RecF is a bacterial DNA replication and repair protein, and our target is the version from Pseudoalteromonas atlantica. The site is a mostly helical surface that mixes aromatic and aliphatic side chains with lysines and arginines.

The target sequence: MKLDSVQIRNLRNLQHVTFKPSHGVNFILGINGSGKSSILEAIHYLGFGRSFRTSKHKNVIQNEQESFTVFCECLEDSTTQRLGLSRSINDTVSVSINGIKGNKVSDLVSLLPVQIFTPQSSDILLGAPKLRRKYIDWCLFHVEHSFLTCSNAYSRLLKHNNALCRKQQVGYANPQRVYWTDLLAQYGSELTEFRNAMMTRLIPLITSNLAQFLPEFCVEISYYRGWEKGLELNEALTKSADRDYKNGYISVGPHKADVRFKISGKPAQEVLSRGQLRMLVAALQLATTQCLMSYTQKTCIFLLDDVGAELDAAKREVFIDRLLESNTQLFVTAIEEHQLEFIDKYQNKKMFHVEHGQVREES

The starting binder, a nanobody: EVQLVESGGGLVQPGRSLTLSCAASGFTFSEYDYSWYRQAPGKQRELVALIYGGSTLYADSVKGRFTISRDNAKNSIYLQMNSLRPEDTALYYCAAETIDWFSGTESTDYWGQGTQVTVSS

In silico complex, binder last:
């Protein structure tokens, strides 16, 4: 789906904002503190059910307000869809789909594939493996119908099995521990099969994008599934059981998985400059956008926050061009107008100016 | 305020049935997954049943005898307990949990106060 209109209420400094984006590329210009990132945050909230800036929903609600609301109208197969999300201080979430309330956040999020590129996006490479697992899992969520159910089952079973390990650590054995561990292995193996298949799809796309973005490097991409090569997951869980009971947690499985990027045998993050790391991340996110289009024909909404600080002018233009070729609706923020001098070439575009939490479309 | 209130416990003879209820308030009911736990005298609290989306998981000791269900219209969770045995005697707790599907294990646990089930002659 592509956004036809967006309405934001009581989100940070955005008291009441309404605008009608282009289906192509939308440039959002404003100084720091004007509200431009908060516009991206609102759209991101529709696509993730959470903020990219904070884990605390109270920080997203405008001061002295009890809730925020994001509403949009979007086009799907010539039919207008009306989607809304509201979240309150007491953590009450309300999702509306075509005027019908009581929907799950996952129902809303599944309708709007959203990706974001921010100054912090290099954390995918520099940060913990959890961020690289989130990268794969975003694509699986939108591409594989059975993924969410499997992932949730594994997470619930992992929480329970970790609790059993902690109880045994202090001398309280559960007689059903083998039963629960076997279920963990069953869902963990299925989750790993999903991730292996997705990595097989993504690696050629990432490699192709890297030939354009980082032609001077050969990046080796591998997937670590989270346990010893040559073992089934139930065997690995049995092998680690005594250590896990002593430590109070499950130490092997797909929750320990990672994606590894190497250049000449060294971690890519030790070889690449900060600018080169951003280009690797851009290649990764372009690959998931391409994968989404190839398997689902869905439009990705892509958010580029502070593009002038993250990419030089030539690389901004190439990245935007490649995203638009993948049938993407773009929202790009920048501080200074000269950072956007290349935009005259785009036919399907709009420019918005943000001042003091108010949005004005440039005529 | 978040509340989970269990009911339906009591004294019952072996082989009979009980239905436990858990009424939830103070949060968006449909955004949580729900579970029943029990704690027998002198033992640790153990998971009995879990409902998440349209799926269920059961402890081996109750599989085939107990059924967890939810009613989104009534903001309620149920545990149907059939063929009760003396070893099912416990304090039964309702719990509400969330998992952020992008972050994996991020959850918030809310617990009820429990309802007593006693199975004896």
């Amino acid at each position: 789906m592509k956004l036809d209109s967006v309405q934001i209420r009581n989100l940070r400094n955005l008291q009441h904002v309404t605008f009608k984006p282009s289906h192509g590329v939308n440039f959002i210009l404003g100084i720091n503190g004007s509200g431009k990132s908060s516009i991206l945050e609102a759209i991101h909230y529709l696509g993730f059910g959470r903020s990219f800036r904070t884990s605390k929903h109270k920080n997203v609600i405008q001061n002295e307000q009890e809730s925020f609301t994001v509403f949009c109208e979007c086009l799907e197969d010539s039919t207008t869809q009306r989607l809304g999300l509201s979240r309150s201080i007491n953590d009450t979430v309300s999702v509306s789909i075509n005027g019908i309330k009581g929907n799950k956040v996952s129902d809303l999020v599944s309708l709007l594939p959203v990706q974001i590129f921010t100054p912090q996006s290099s954390d995918i490479l520099l940060g913990a493996p959890k961020l690289r697992r989130k990268y794969i899992d975003w694509c699986l969520f939108h591409v594989e119908h059975s993924f969410l159910t499997c992932s949730n089952a594994y997470s619930r079973l992992l929480k329970h099995n970790n609790a059993l390990c902690r109880k045994q650590q202090v001398g309280y054995a559960n007689p059903q521990r083998v039963y629960w561990t076997d279920l963990l292995a069953q869902y963990g193996s299925e989750l790993t099969e999903f991730r292996n298949a997705m990595m097989t799809r993504l690696i050629p796309l990432i490699t192709s994008n890297l030939a354009q973005f980082l032609p001077e490097f050969c990046v080796e991409i591998s997937y670590y599934r989270g346990w010893e090569k040559g073992l089934e997951l139930n065997e690995a869980l049995t092998k680690s059981a005594d250590r896990d009971y002593k430590n109070g947690y499950i130490s092997v499985g797909p929750h320990k998985a990672d994606v590894r990027f190497k250049i000449s045998g060294k971690p890519a993050q030790e070889v690449l400059s900060r600018g080169q790391l951003r280009m690797l991340v851009a290649a990764l996110q372009l690959a998931t956008t391409q994968c989404l289009m190839s398997y689902t024909q869905k439009t990705c909404i892509f958010l580029l926050d502070d593009v002038g600080a993250e990419l030089d002018a030539a690389k901004r233009e190439v990245f935007i061009d490649r995203l638009l070729e993948s049938n993407t609706q773009l929202f790009v923020t920048a501080i200074e107008e000269h950072q956007l001098e290349f935009i005259d070439k785009y036919q399907n575009k709009k420019m918005f100016h943000v001042e003091h939490g108010q949005v004005r479309e440039e005529s | 305020e978040v509340q989970l209130v269990e009911s339906g416990g009591g004294l019952v003879q072996p082989g009979r049935s009980l239905t436990l209820s858990c009424a939830a308030s103070g949060f968006t009911f449909s955004e949580y997954d729900y579970s029943w736990y029990r704690q027998a005298p002198g033992k640790q609290r153990e998971l009995v049943a879990l409902i998440y989306g349209g799926s269920t998981l059961y402890a081996d000791s109750v599989k085939g005898r107990f059924t967890i269900s939810r009613d989104n219209a009534k903001n309620s969770i149920y545990l149907q307990m059939n063929s009760l045995r003396p070893e099912d005697t416990a304090l039964y707790y309702c719990a509400a949990e969330t998992i952020d599907w992008f972050s994996g294990t991020e959850s918030t646990d809310y617990w009820g106060q429990g309802t007593q089930v006693t199975v004896s002659s």

All structures and binding effects here come from computed models of the complex, with nothing measured. Numbering runs sequentially along each chain, without an antibody scheme.

What happens with S30->N in the binder's CDR1 loop, plus W101->F and F102->W in CDR3? Computed binding goes up, and this mutant becomes the running best. Where S30 only grazed the target, N30 hydrogen-bonds to the backbone of G102. Position 102 trades target F48 for F141 while keeping W138, and position 101 loses its hold on F141 and L148. No single mutation can take the credit.

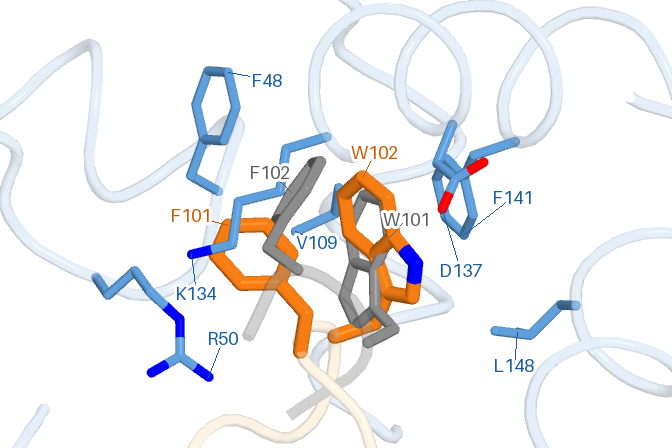
W101->F and F102->W near target F48, F141 and L148, with old side chains in gray, new ones in orange and target residues in blue. The close-ups each come from a single predicted structure, whose polar contacts are dashed; the text counts only contacts that most of the models share.

Does T105->Y, further along CDR3, make a difference? It is predicted to be tolerated, with no real gain, so the running best stands. Neither threonine nor tyrosine makes a lasting contact with the target.

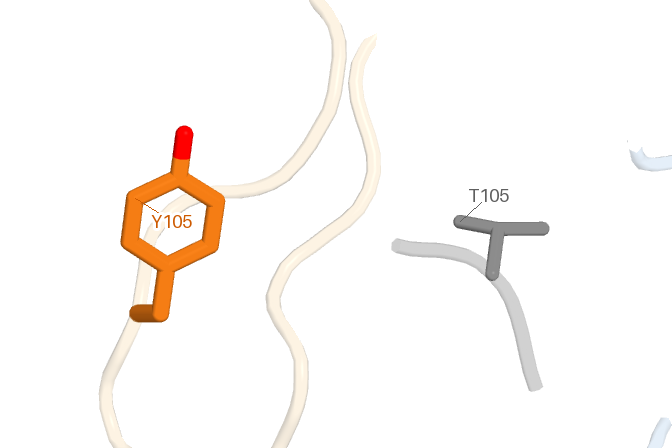
T105->Y, with no target residue near enough to draw.

How about T105->E together with E106->T? The modelled interface improves greatly, and both are kept. Neither old residue had a steady partner, but E105 forms a salt bridge with target K130 and T106 rests against S155. Target K159 exchanges its salt bridge with binder D109 for a hydrogen bond with T108, and binder W102 gains a hydrogen bond to the backbone of target F48. Moving the negative charge by one position may help the whole loop settle.

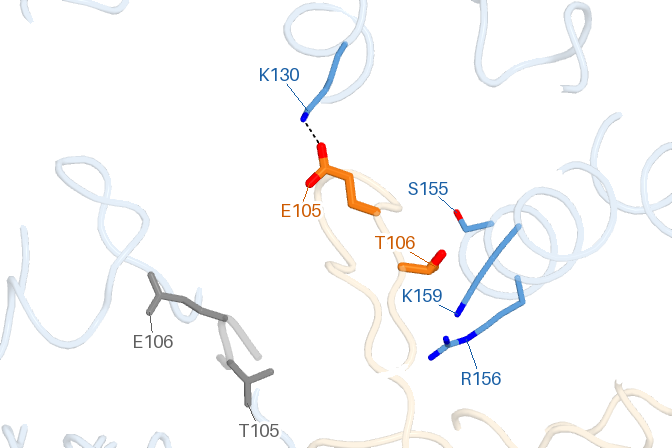
T105->E and E106->T with target K130, S155, R156 and K159.

What if F101->W and W102->F restore the original aromatics, alongside S107->T? Computed binding goes up slightly, and all three carry forward. By now F101 has found a hydrophobic patch around target V109 and F141. W101 keeps those two contacts and adds packing and a backbone hydrogen bond with F48, plausibly using the ring NH that phenylalanine lacks. F102 lies against target F48, R50, K134 and W138. Position 107 stays peripheral, and the E105 salt bridge disappears.

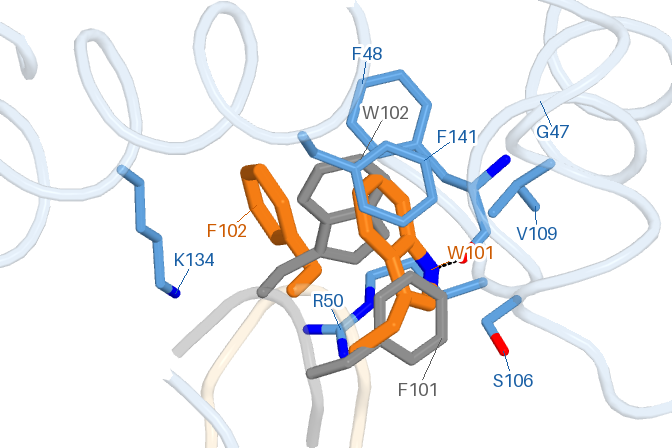
F101->W and W102->F among target F48, R50, V109, K134 and F141.

How does the binder fare with E31->Q and T108->V? The pair is predicted to weaken binding and is dropped. Q31 hydrogen-bonds to the backbones of target V93 and N103, which E31 only brushed, while position 108 stays at the edge of K159. Elsewhere, binder L47 loses target H160 and binder D60 loses Q176. These framework losses may outweigh the new bonds.

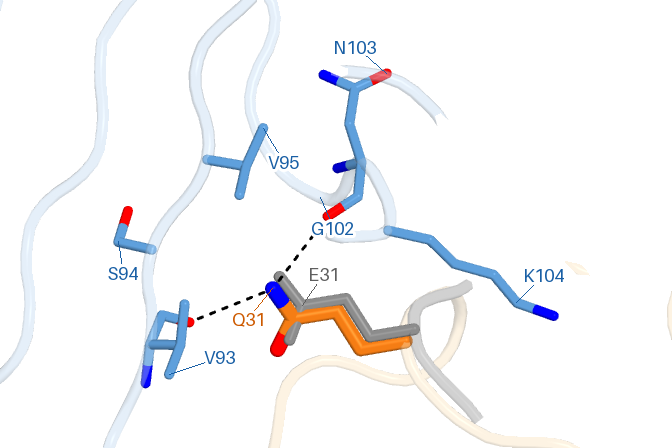
E31->Q beside target V93, N103 and K104.

What do S103->T and T107->S, each a matter of one methyl group, do? They are predicted to be slightly advantageous and join the running best. T103 leans on target K134, which serine hardly reached, so the added methyl may supply useful packing. Position 107 only skims target K159 either way.

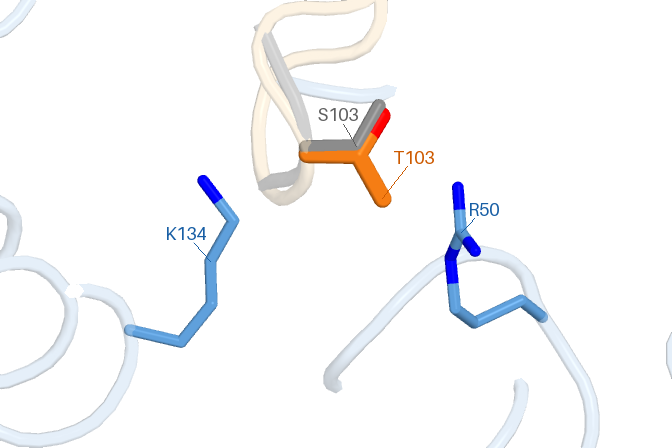
S103->T next to target R50 and K134.

What follows from I99->N and W101->M in CDR3? The modelled interface deteriorates sharply, and neither is kept. I99 lay against target N152 and R156, whereas N99 hydrogen-bonds to N152 but leaves R156. M101 still reaches target V109 and F141, yet gives up both the packing and the hydrogen bond with F48. A flexible chain may be a poor substitute for the broad tryptophan ring, though either mutation could be responsible.

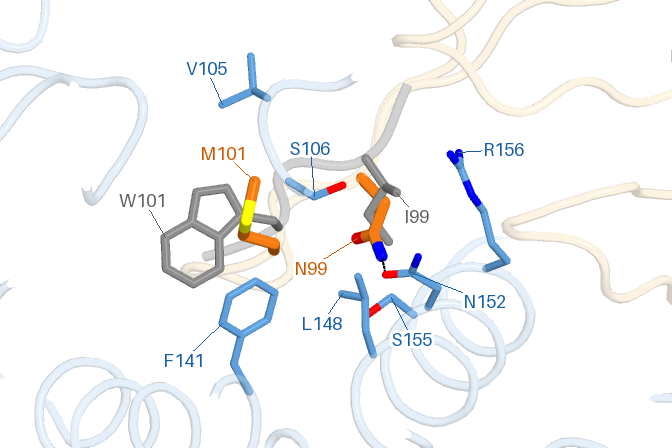
I99->N and W101->M with target V105, F141, N152 and R156.

How do N30->H, L50->E and F102->Y, one in each CDR, play out? They are predicted to be severely damaging and are discarded. The model cannot place this mutant reliably, so there are no new contacts to interpret. Previously, L50 sat against target R156 and F102 against F48, K134 and W138. Glutamate might seem a natural partner for arginine, but burying a charge where leucine packed could be costly.

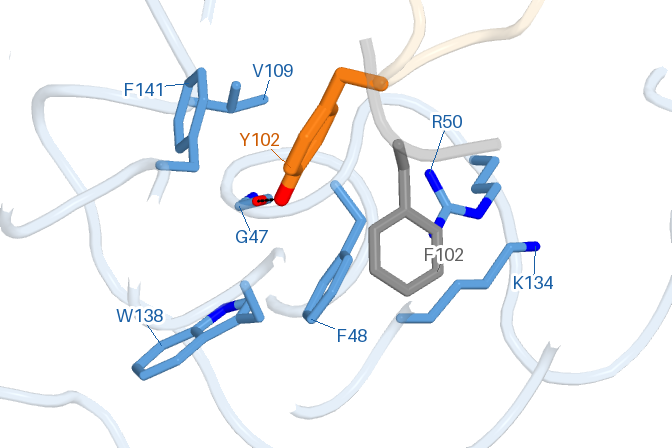
F102->Y with target F48, R50, K134 and W138.

And if F102->Y comes with L50->F and T103->S? This mutant is expected to be a slightly stronger binder and becomes the running best. F50 preserves the packing on target R156, which gains a hydrogen bond from binder Y37 but loses contacts with D33 and I99. Y102 trades target W138 for R50, and S103 eases away from K134. Tyrosine evidently can fit, which shifts suspicion for the previous result toward E50 or H30.

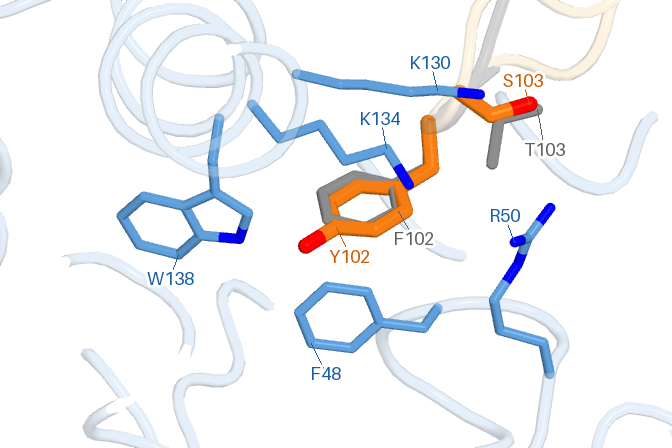
F102->Y and T103->S near target F48, R50, K134 and W138.

What does S103->T do alone? Computed binding is essentially unchanged, so serine stays. T103 regains the packing on target K134 while binder Y102 loses R50, perhaps an even exchange.

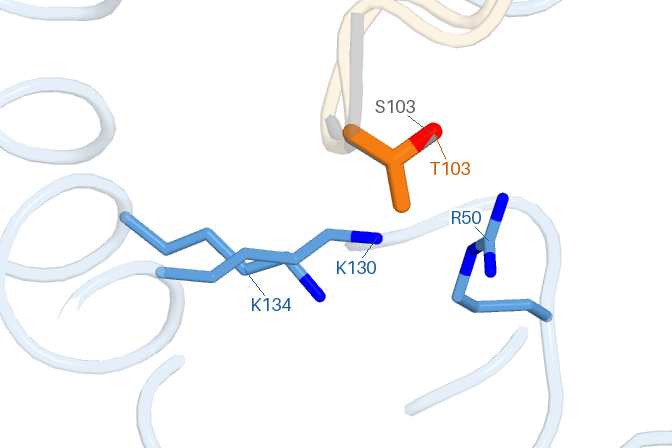
S103->T with target R50, K130 and K134.

How does the site respond to L57->F in CDR2? The mutation is predicted to be neutral and is not adopted. Both side chains touch target Y187, with the ring contacting A153 in place of L157. This hydrophobic patch seems to accept either shape without rewarding extra bulk.

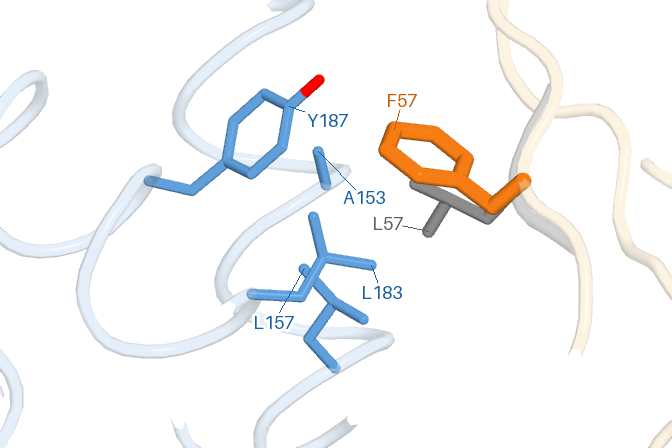
L57->F among target A153, L157, L183 and Y187.

What comes of Y102->F, T108->D and D109->Q? The modelled interface is about as good as before, and the running best stands. F102 adds target W138 to the contacts tyrosine made. D108 loses threonine's hydrogen bond to target K159 and forms no salt bridge in return, while Q109 merely grazes that lysine. An opposite charge nearby does not guarantee a pairing.

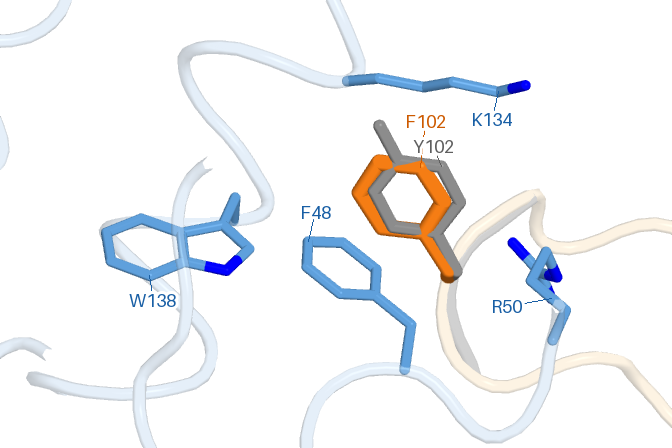
Y102->F beside target F48, R50, K134 and W138.

Does pairing Y102->F with S103->T change things? Computed binding stays level, and neither carries forward. F102 swaps target R50 for W138, and T103 settles against K134. Phenylalanine and tyrosine look nearly interchangeable here.

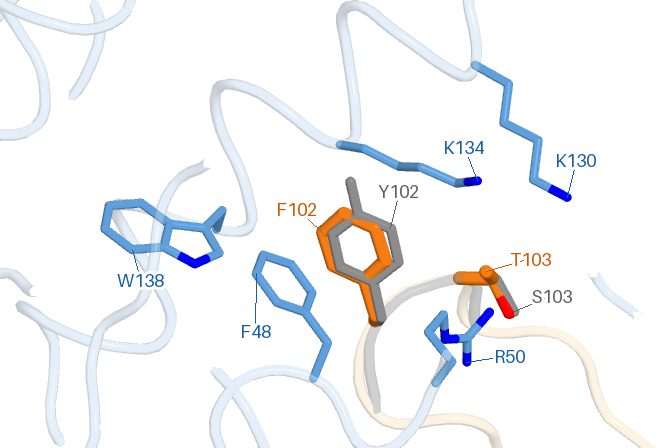
Y102->F and S103->T with target F48, R50, K134 and W138.

What about S103->T with T106->V and T108->M? The combination is predicted to strengthen binding, and all three are kept. Where T106 rested on target S155 alone, V106 also meets R156 and K159, and its backbone hydrogen-bonds to K159. M108 replaces a hydrogen bond to that lysine with packing, while T103 makes only glancing contact. Lysine and arginine have long hydrocarbon stems, and covering them with nonpolar side chains may explain the gain.

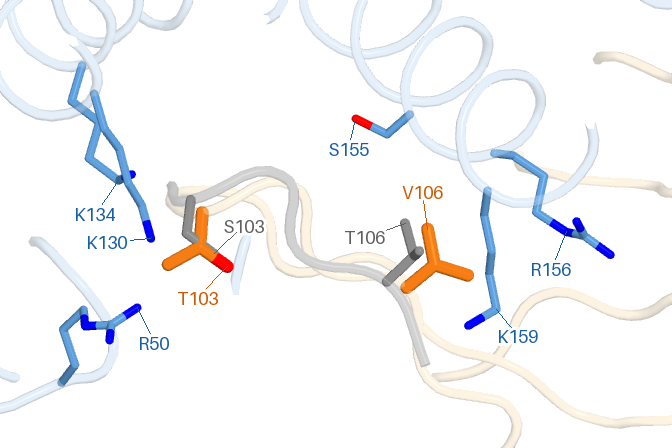
T106->V and S103->T with target R50, K134, S155, R156 and K159.

This last mutant is the best overall and is expected to be a much stronger binder than the start. Its net mutations are S30->N, L50->F, F102->Y, S103->T, T105->E, E106->V and T108->M.

The final sequence: EVQLVESGGGLVQPGRSLTLSCAASGFTFNEYDYSWYRQAPGKQRELVAFIYGGSTLYADSVKGRFTISRDNAKNSIYLQMNSLRPEDTALYYCAAETIDWYTGEVSMDYWGQGTQVTVSS

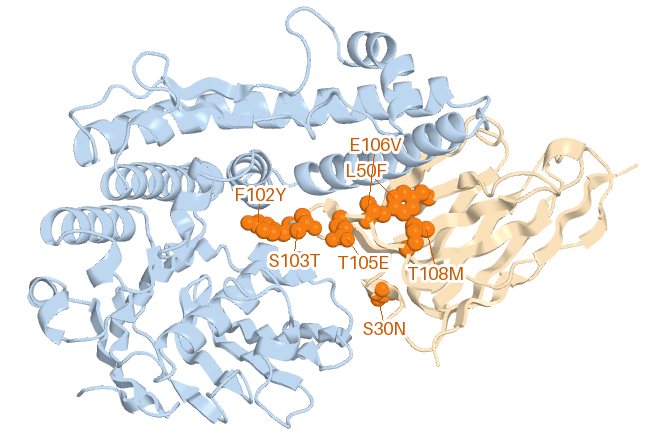
The whole final complex, with the target in pale blue, the binder in pale orange and side chains that differ from the start as orange spheres.

So what does RecF want from a binder? The predictions favor two aromatics in CDR3: tryptophan at 101, against target F48, V109 and F141, and tyrosine or phenylalanine at 102, against F48 and K134. Along the target helix from N152 to K159, they favor nonpolar packing from binder I99, V106, M108 and leucine or phenylalanine at 50. Around these, binder D33, E97 and D100 pair with target K104, R156 and R50, respectively. Binder L47, Y52 and residues 57 to 61 extend the interface over target A153, H160, Q176, Y179, W180 and Y187.

The predictions lean against a charge at 50, against replacing I99 and W101 with polar or flexible side chains, and against new hydrogen bonds that come at the expense of framework contacts. Each of these warnings rests on mutations made in combination, so the blame on any one position remains an inference.